Side-chain recognition between a minibinder and a DUF937 protein

The target is a DUF937 domain-containing protein from Chloroflexota.

Target sequence: MDLNTQMPNIVDSVLPVVNSIIGGVMKSGDSGVWGKAREVVAIGEFLKNAPQYYGDNDLIRGIVDGLGEFDLKKIDLSAITVDGVLSQVTGLRGALDGLGQPGSDIKQFLYGLAEFVAKAAGGGLMGSGVKVSEGEAGYLKTLKTTLGL

Starting minibinder: NNISEEEMEELKIIKKELEDIMEFLLDKIEHVNDRIEFVKKLIRENKGDKKKRKRLRRILRSLRRAKSDLIKQLKATIDQYEEVMAKMNQ

Co-folded model of the target and the binder:
């Protein structure tokens, strides 16, 4: 199968998993208006800086453009389970493994986003470092392994 | 240093006000996101109309600036909230 004809399908496959990954971060940490606010700021900062770190990767550009549709209202935290998120990530990983470097870049982008959002929620007292809650740390460790990173 | 009951009550009021502001800003960001997505849809649906696409892109840039400003306001509100929390824990 020609990988170039799969690129639009890959972006469409990744976008819903991004929402699930972010939902997993939110579910694994303390949630309230303060936590949601920090996470929204972190998502905004990460996406603003994404072109600087991921350059001209067309797949990641497509994903970032699609995430301009990111909407907390579409994340139903009551329906999200960490096991459900990891199942979606496992399903996506097979497609990403088949893409070589572009797939590896997407895995790093997904993990980097989750990590950045989790650190923002845990490190709110200015420059205290990059601490995450125990729940978020466990989630991030498992996400990294599931992505094959 | 002990915080008086009056000072603690004032901090609790400010904390609640900041929580309400964060909720308000989150809601406004969600509405701007919805408008951004709607404008992006219109741009996709008008590939043959250069004038309309150019106008829609100006609207999109304005919405993205508004979103960026709201995120900056949210970050400032978070900073204030964390200062209040720190005072309450002294």
């Amino acid at each position: 199968m020609d990988l170039n004809t799969q690129m639009p399908n890959i972006v469409d496959s990744v976008l819903p998993v991004v929402n699930s990954i972010i939902g997993g971060v939110m579910k694994s940490g303390d949630s309230g208006v303060w936590g949601k606010a920090r996470e929204v700021v972190a998502i905004g900062e990460f996406l603003k800086n994404a072109p600087q770190y991921y350059g001209d990767n067309d797949l990641i550009r497509g994903i970032v453009d699609g995430l301009g549709e990111f909407d907390l209202k579409k994340i139903d935290l009551s329906a999200i389970t960490v096991d459900g998120v990891l199942s979606q990530v496992t399903g996506l990983r097979g497609a990403l493994d088949g893409l070589g470097q572009p797939g590896s870049d997407i895995k790093q982008f997904l993990y980097g986003l989750a990590e950045f959002v989790a650190k923002a929620a845990g490190g709110g007292l200015m420059g205290s470092g990059v601490k995450v809650s125990e729940g978020e740390a466990g989630y991030l460790k498992t996400l990294k392994t599931t992505l094959g990173l | 240093n002990n915080i008086s009951e009056e000072e603690m009550e004032e901090l609790k009021i400010i904390k609640k006000e900041l929580e309400d502001i964060m909720e308000f800003l989150l809601d406004k960001i969600e509405h701007v996101n919805d408008r951004i997505e709607f404008v992006k849809k219109l741009i996709r649906e008008n590939k043959g109309d250069k004038k309309k696409r150019k106008r829609l892109r100006r609207i999109l840039r304005s919405l993205r600036r508004a979103k960026s400003d709201l995120i900056k306001q949210l970050k400032a509100t978070i900073d204030q909230y964390e200062e209040v929390m720190a005072k309450m824990n002294q």

All structures and binding effects described here come from computation, not from measurement.

The first step, D27E, leaves the score essentially unchanged. Neither acid at this position in the binder's first helix holds a steady contact with the target, so the extra methylene appears to add nothing. The starting design remains the current lead.

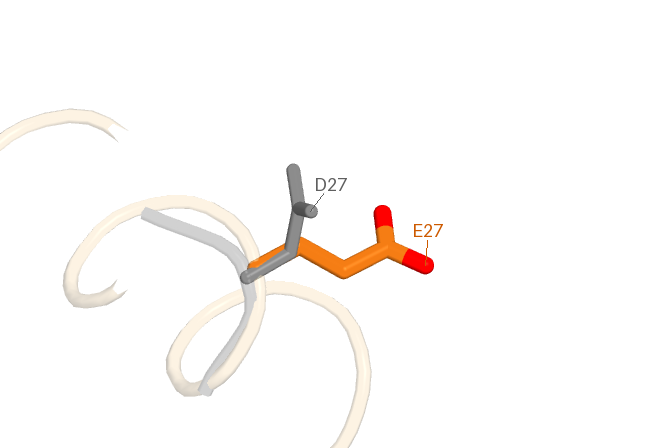
D27E, with the old side chain gray and the new one orange; target residues, blue in the close-ups, are too distant to appear here. These views use one predicted model apiece and draw its polar contacts as dashes; a bond that most other predictions lack is treated as absent in the text.

E30S with Y81F is superior by the score, and the pair becomes the current lead. In the first helix, E30 placed a negative charge near the target's D71. Serine replaces that likely repulsion with a hydrogen bond and still rests against the target's K73. In the second helix, F81 lies against the target's W34 as tyrosine did, and elsewhere the binder's K40 gains a salt bridge to the target's E69. Relief of the charge conflict is a plausible explanation, although neither mutation is tested alone.

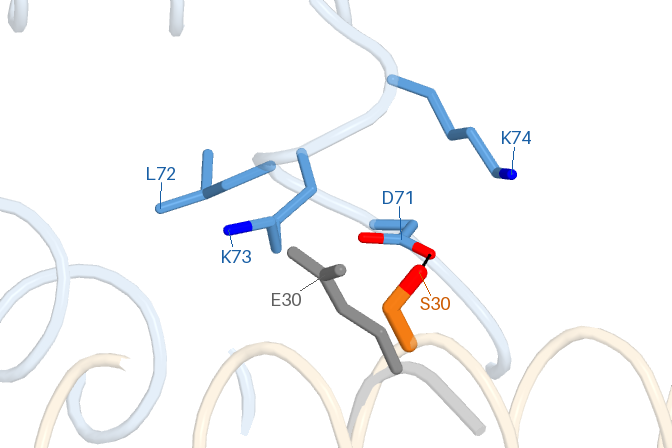
E30S beside target residues D71, L72, K73 and K74.

With I78Y and F81I, the modelled interface deteriorates sharply, and the binder cannot be placed reliably. I78 had fitted against A37 and R38 of the target helix, while F81 met its W34. Tyrosine may be too bulky for the first site and isoleucine a poor substitute for a ring at the second, but their effects cannot be separated.

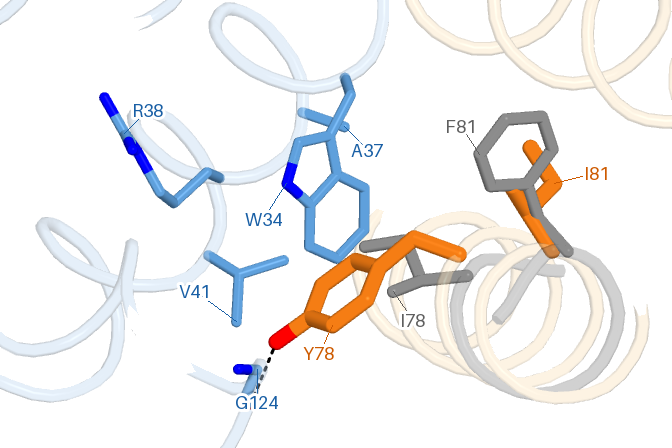
I78Y and F81I with target residues W34, A37, R38, V41 and G124.

I29V and A86K together score about level with the current lead, which stays. Shortening I29 removes only a glancing contact with the target's V40, and K86 merely brushes the target's M126. Polar contacts around the target's G68 and E69 rearrange without evident benefit.

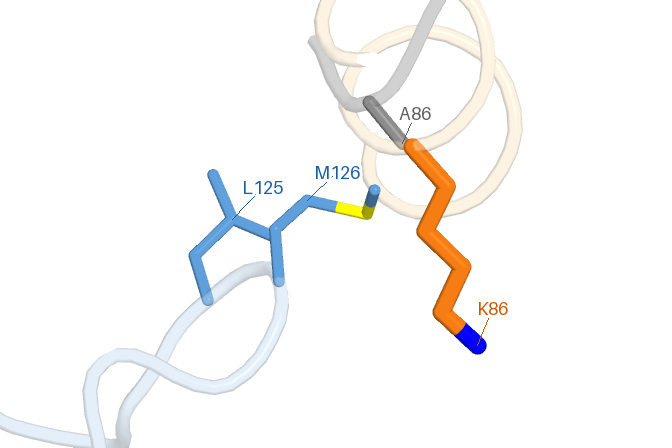
A86K near target residues L125 and M126.

The combination of E23L and E82F is far inferior by the score and yields no dependable binding pose. E23, in the first helix, formed a salt bridge with the target's K73. E82, in the second, paired with the target's R38 and both hydrogen-bonded to and leaned on its W34. Hydrocarbon side chains can make neither salt bridges nor hydrogen bonds, which may explain the loss.

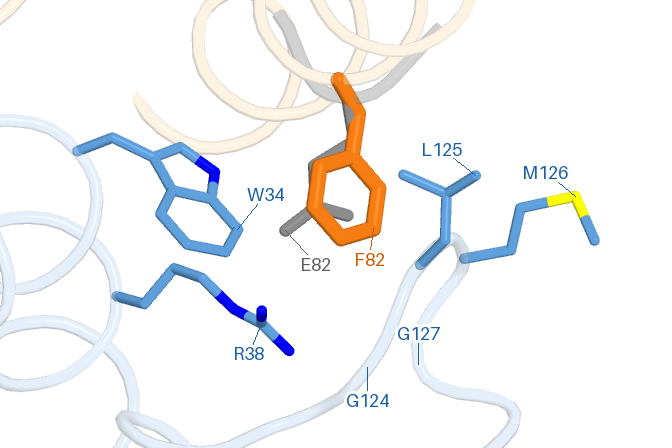
E82F with target residues W34, R38 and G124 to G127.

E37D and E82D make the modelled interface deteriorate, and the pair is dropped. D37 still touches the target's E69, with the charges no longer so close. D82 keeps the hydrogen bond to the target's W34 and the salt bridge to its R38, but stops packing against the tryptophan. Glutamate's length may therefore matter as well as its charge, though D37 could share responsibility.

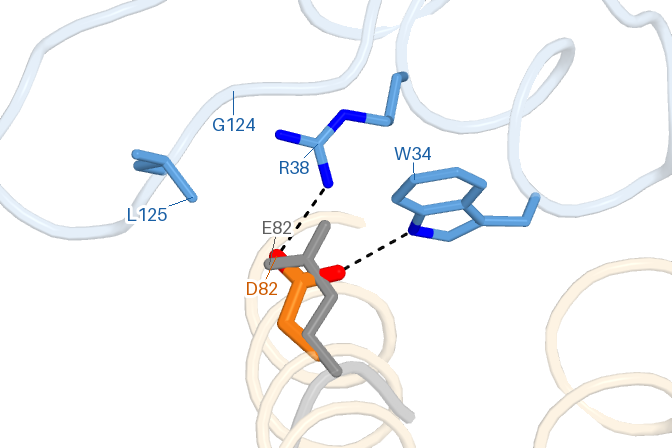
E82D with target residues W34, R38, G124 and L125.

N89I makes no appreciable difference to the score and is not retained. At the binder's C-terminal end, both side chains only graze the target's M126, so the added hydrophobic surface probably has little to bury itself against.

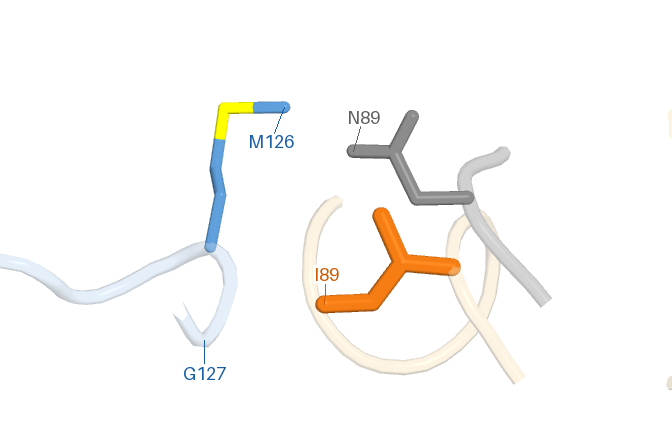
N89I near target residues M126 and G127.

When L74N and I78S are introduced, the score is much poorer, and no trustworthy pose emerges. In the second helix, L74 covered the target's A37, V40 and V41, with I78 continuing the contact one turn along. Polar replacements would be expected to sacrifice this hydrophobic burial, since the target's alanine and valine side chains offer no hydrogen-bond partners.

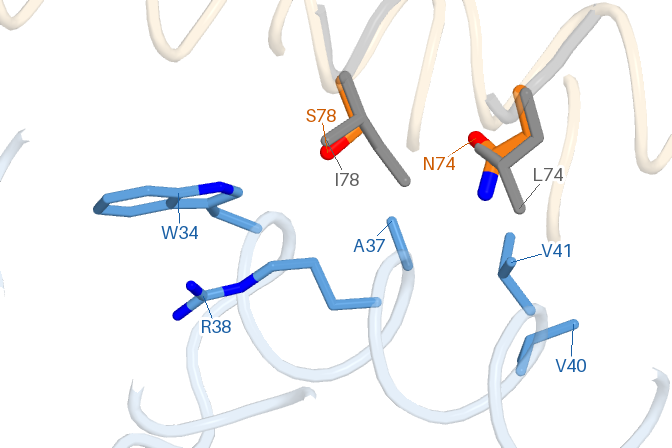
L74N and I78S, overlaid on the earlier pose, with target residues W34, A37, R38, V40 and V41.

With L26F and R64K, the modelled interface improves, and both mutations enter the current lead. Leucine at 26 reached the target's A37 and V40. Phenylalanine gives up V40 but spreads across V33, K36, A37, L72 and K73, spanning the target's helical and loop-side surfaces. K64 loses arginine's salt bridge to the target's E69, while the binder's K67 gains one. The ring's broader coverage is the likelier benefit, although the step does not isolate it.

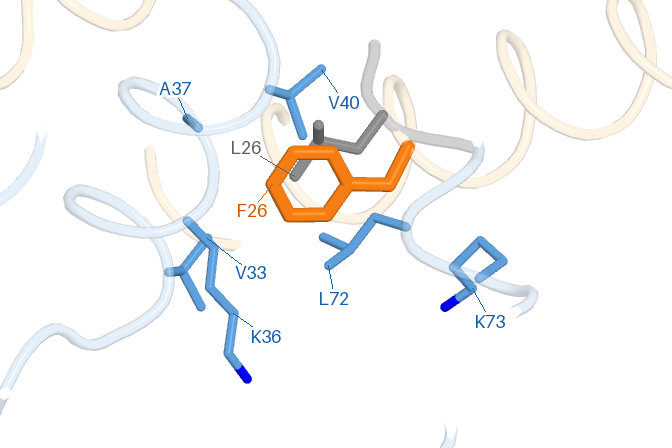
L26F among target residues V33, K36, A37, V40, L72 and K73.

S30K combined with F81I proves greatly inferior by the score, leaving the binder's placement uncertain. Lysine might pair with the target's D71, as serine did by hydrogen bonding, but it also brings a long, positive side chain toward the target's K73. Because the ring facing the target's W34 is removed too, the cause remains open.

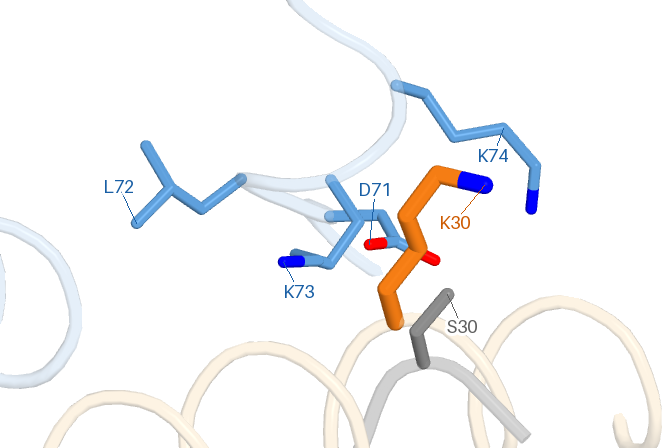
S30K, overlaid on the earlier pose, with target residues D71, L72, K73 and K74.

I78Q alone causes a large deterioration of the modelled interface, again without a reliable pose. This single mutation isolates the importance of the isoleucine lying against the target's A37 and R38. Together with the tyrosine and serine variants, it suggests a need for a compact, nonpolar side chain.

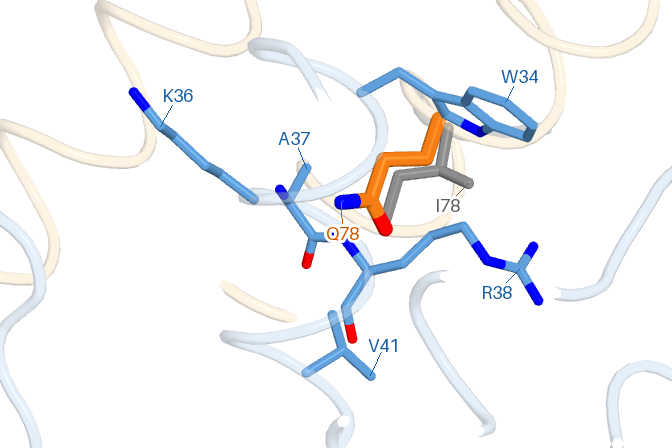
I78Q, overlaid on the earlier pose, with target residues W34, K36, A37, R38 and V41.

The next mutation, L74I, is markedly inferior by the score. Where leucine touched the target's A37, V40 and V41, its isomer reaches only V41. The binder also seems to shift: its L18, E19 and T77 meet the target's W34, while its N33 loses a hydrogen bond to the target's D71. Isoleucine branches closer to the backbone, so shape apparently matters here as well as hydrophobicity.

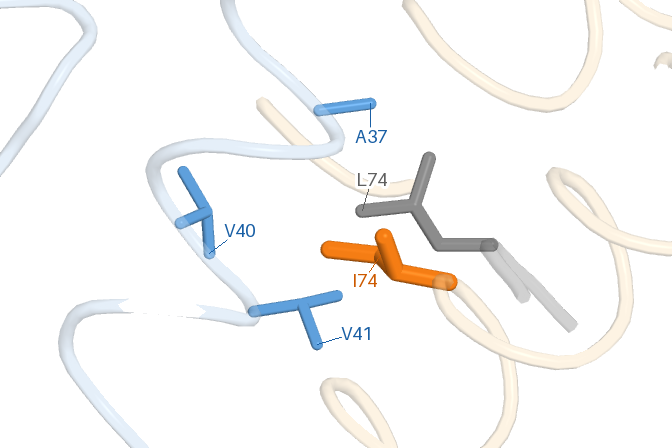
L74I facing target residues A37, V40 and V41.

After E23P and N33L, the modelled interface deteriorates severely. Proline loses the salt bridge to the target's K73 and the contact with its V33, and may distort the first helix. N33, further along that helix, hydrogen-bonded to the target's D71 and F70 backbone, whereas leucine merely rests on D71. The binder's M22 and F26 also lose contacts, suggesting a wider disturbance.

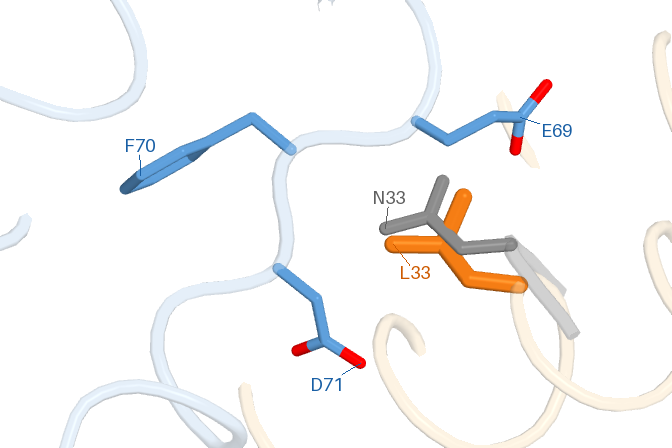
N33L beside target residues E69, F70 and D71.

F26T paired with N33K scores far below the current lead. Threonine only skims the target's A37, V40 and K73, leaving most of the ring's footprint uncovered. K33 preserves the hydrogen bond to the target's F70 backbone but not the one to D71. Both losses may contribute.

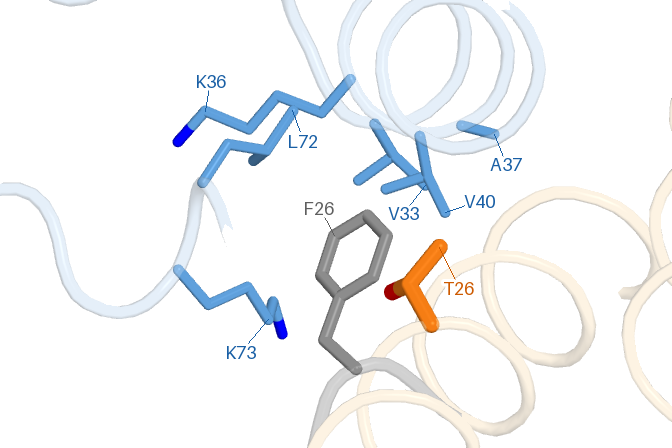
F26T with target residues V33, K36, A37, V40, L72 and K73.

For F26P and N33E, the score is far inferior and no convincing pose is found. Proline removes the ring's broad contact and lacks the backbone NH that a helix relies on. Glutamate would meanwhile put a negative charge near the target's E69 and D71. Either could be disruptive.

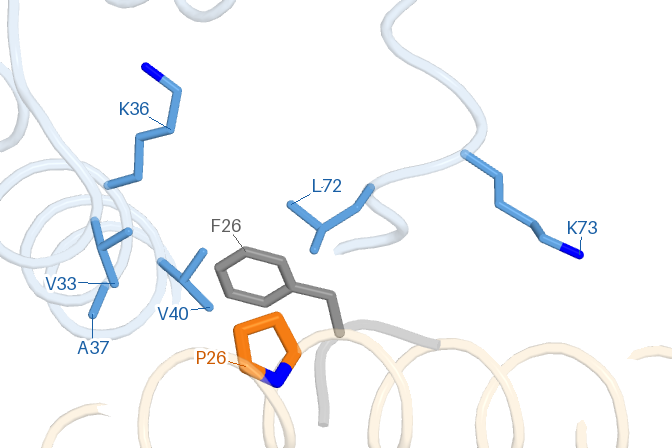
F26P with target residues V33, K36, A37, V40, L72 and K73.

K67Y improves the modelled interface and is carried into the current lead. Lysine at this second-helix position formed a salt bridge with the target's E69. Tyrosine instead lies against the target's E69 and F70 and hydrogen-bonds to the F70 backbone, a bond that the binder's N33 gives up. An exposed salt bridge is often worth little in water, so a ring that both covers the loop and bonds to it may be the better match.

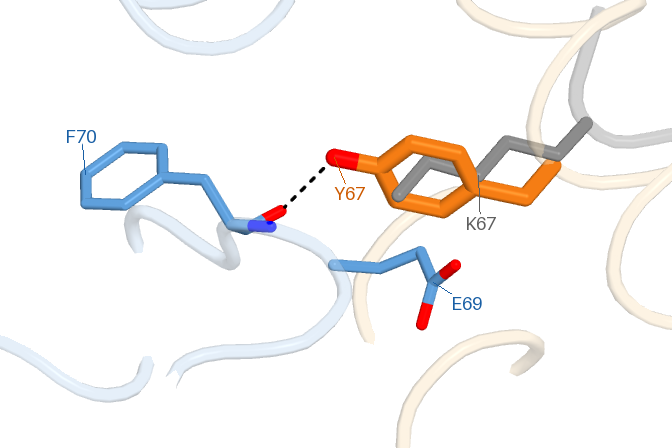
K67Y beside target residues E69 and F70.

With D34Q, the score hardly moves, and the current lead is kept. In the first helix, D34 sits near the target's like-charged D71 but forms a salt bridge with its K74. Glutamine makes no steady contact, so the lost repulsion and lost attraction may roughly cancel.

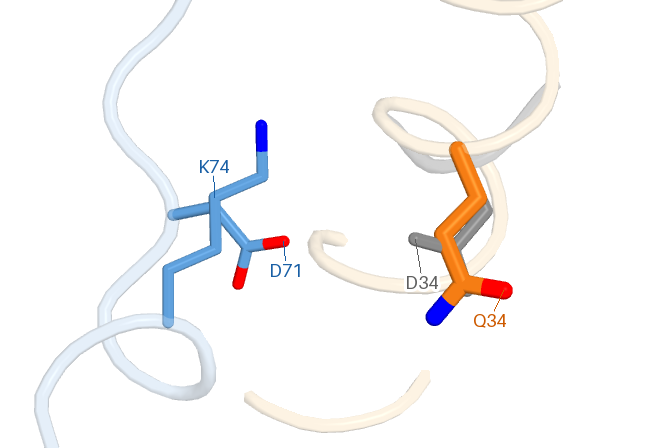
D34Q near target residues D71 and K74.

The best design overall carries L26F, E30S, R64K, K67Y and Y81F. It is far superior to the start by the score, and its interface is predicted with confidence.

Final minibinder: NNISEEEMEELKIIKKELEDIMEFLFDKISHVNDRIEFVKKLIRENKGDKKKRKRLRRILRSLKRAYSDLIKQLKATIDQFEEVMAKMNQ

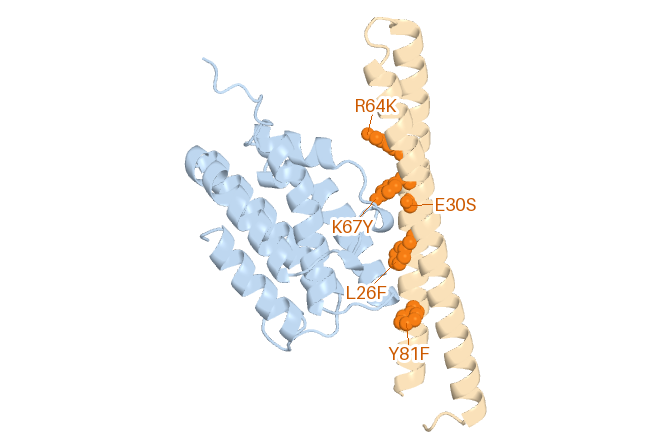
The final complex, with the target pale blue, the binder pale orange and side chains that differ from the start as orange spheres.

The predictions favor closely fitted nonpolar side chains along the target helix from V33 to V41. Single mutations give the firmest support to the binder's L74 and I78. Its M22 and F81 meet the target's W34, and a ring at binder position 26 appears useful for reaching from the helix to L72. Along the target's E69 to K74, they favor binder residues that can hydrogen-bond: tyrosine at 67 and, on less direct evidence, serine at 30 and asparagine at 33. Glutamates at binder positions 23 and 82 complement the target's K73 and R38.

The same predictions argue against isoleucine at binder position 74 and polar replacements at 78. More tentatively, they disfavor prolines in the contacting first helix, loss of the rings at 26 and 81, and acids facing the target's E69 and D71 without a compensating partner.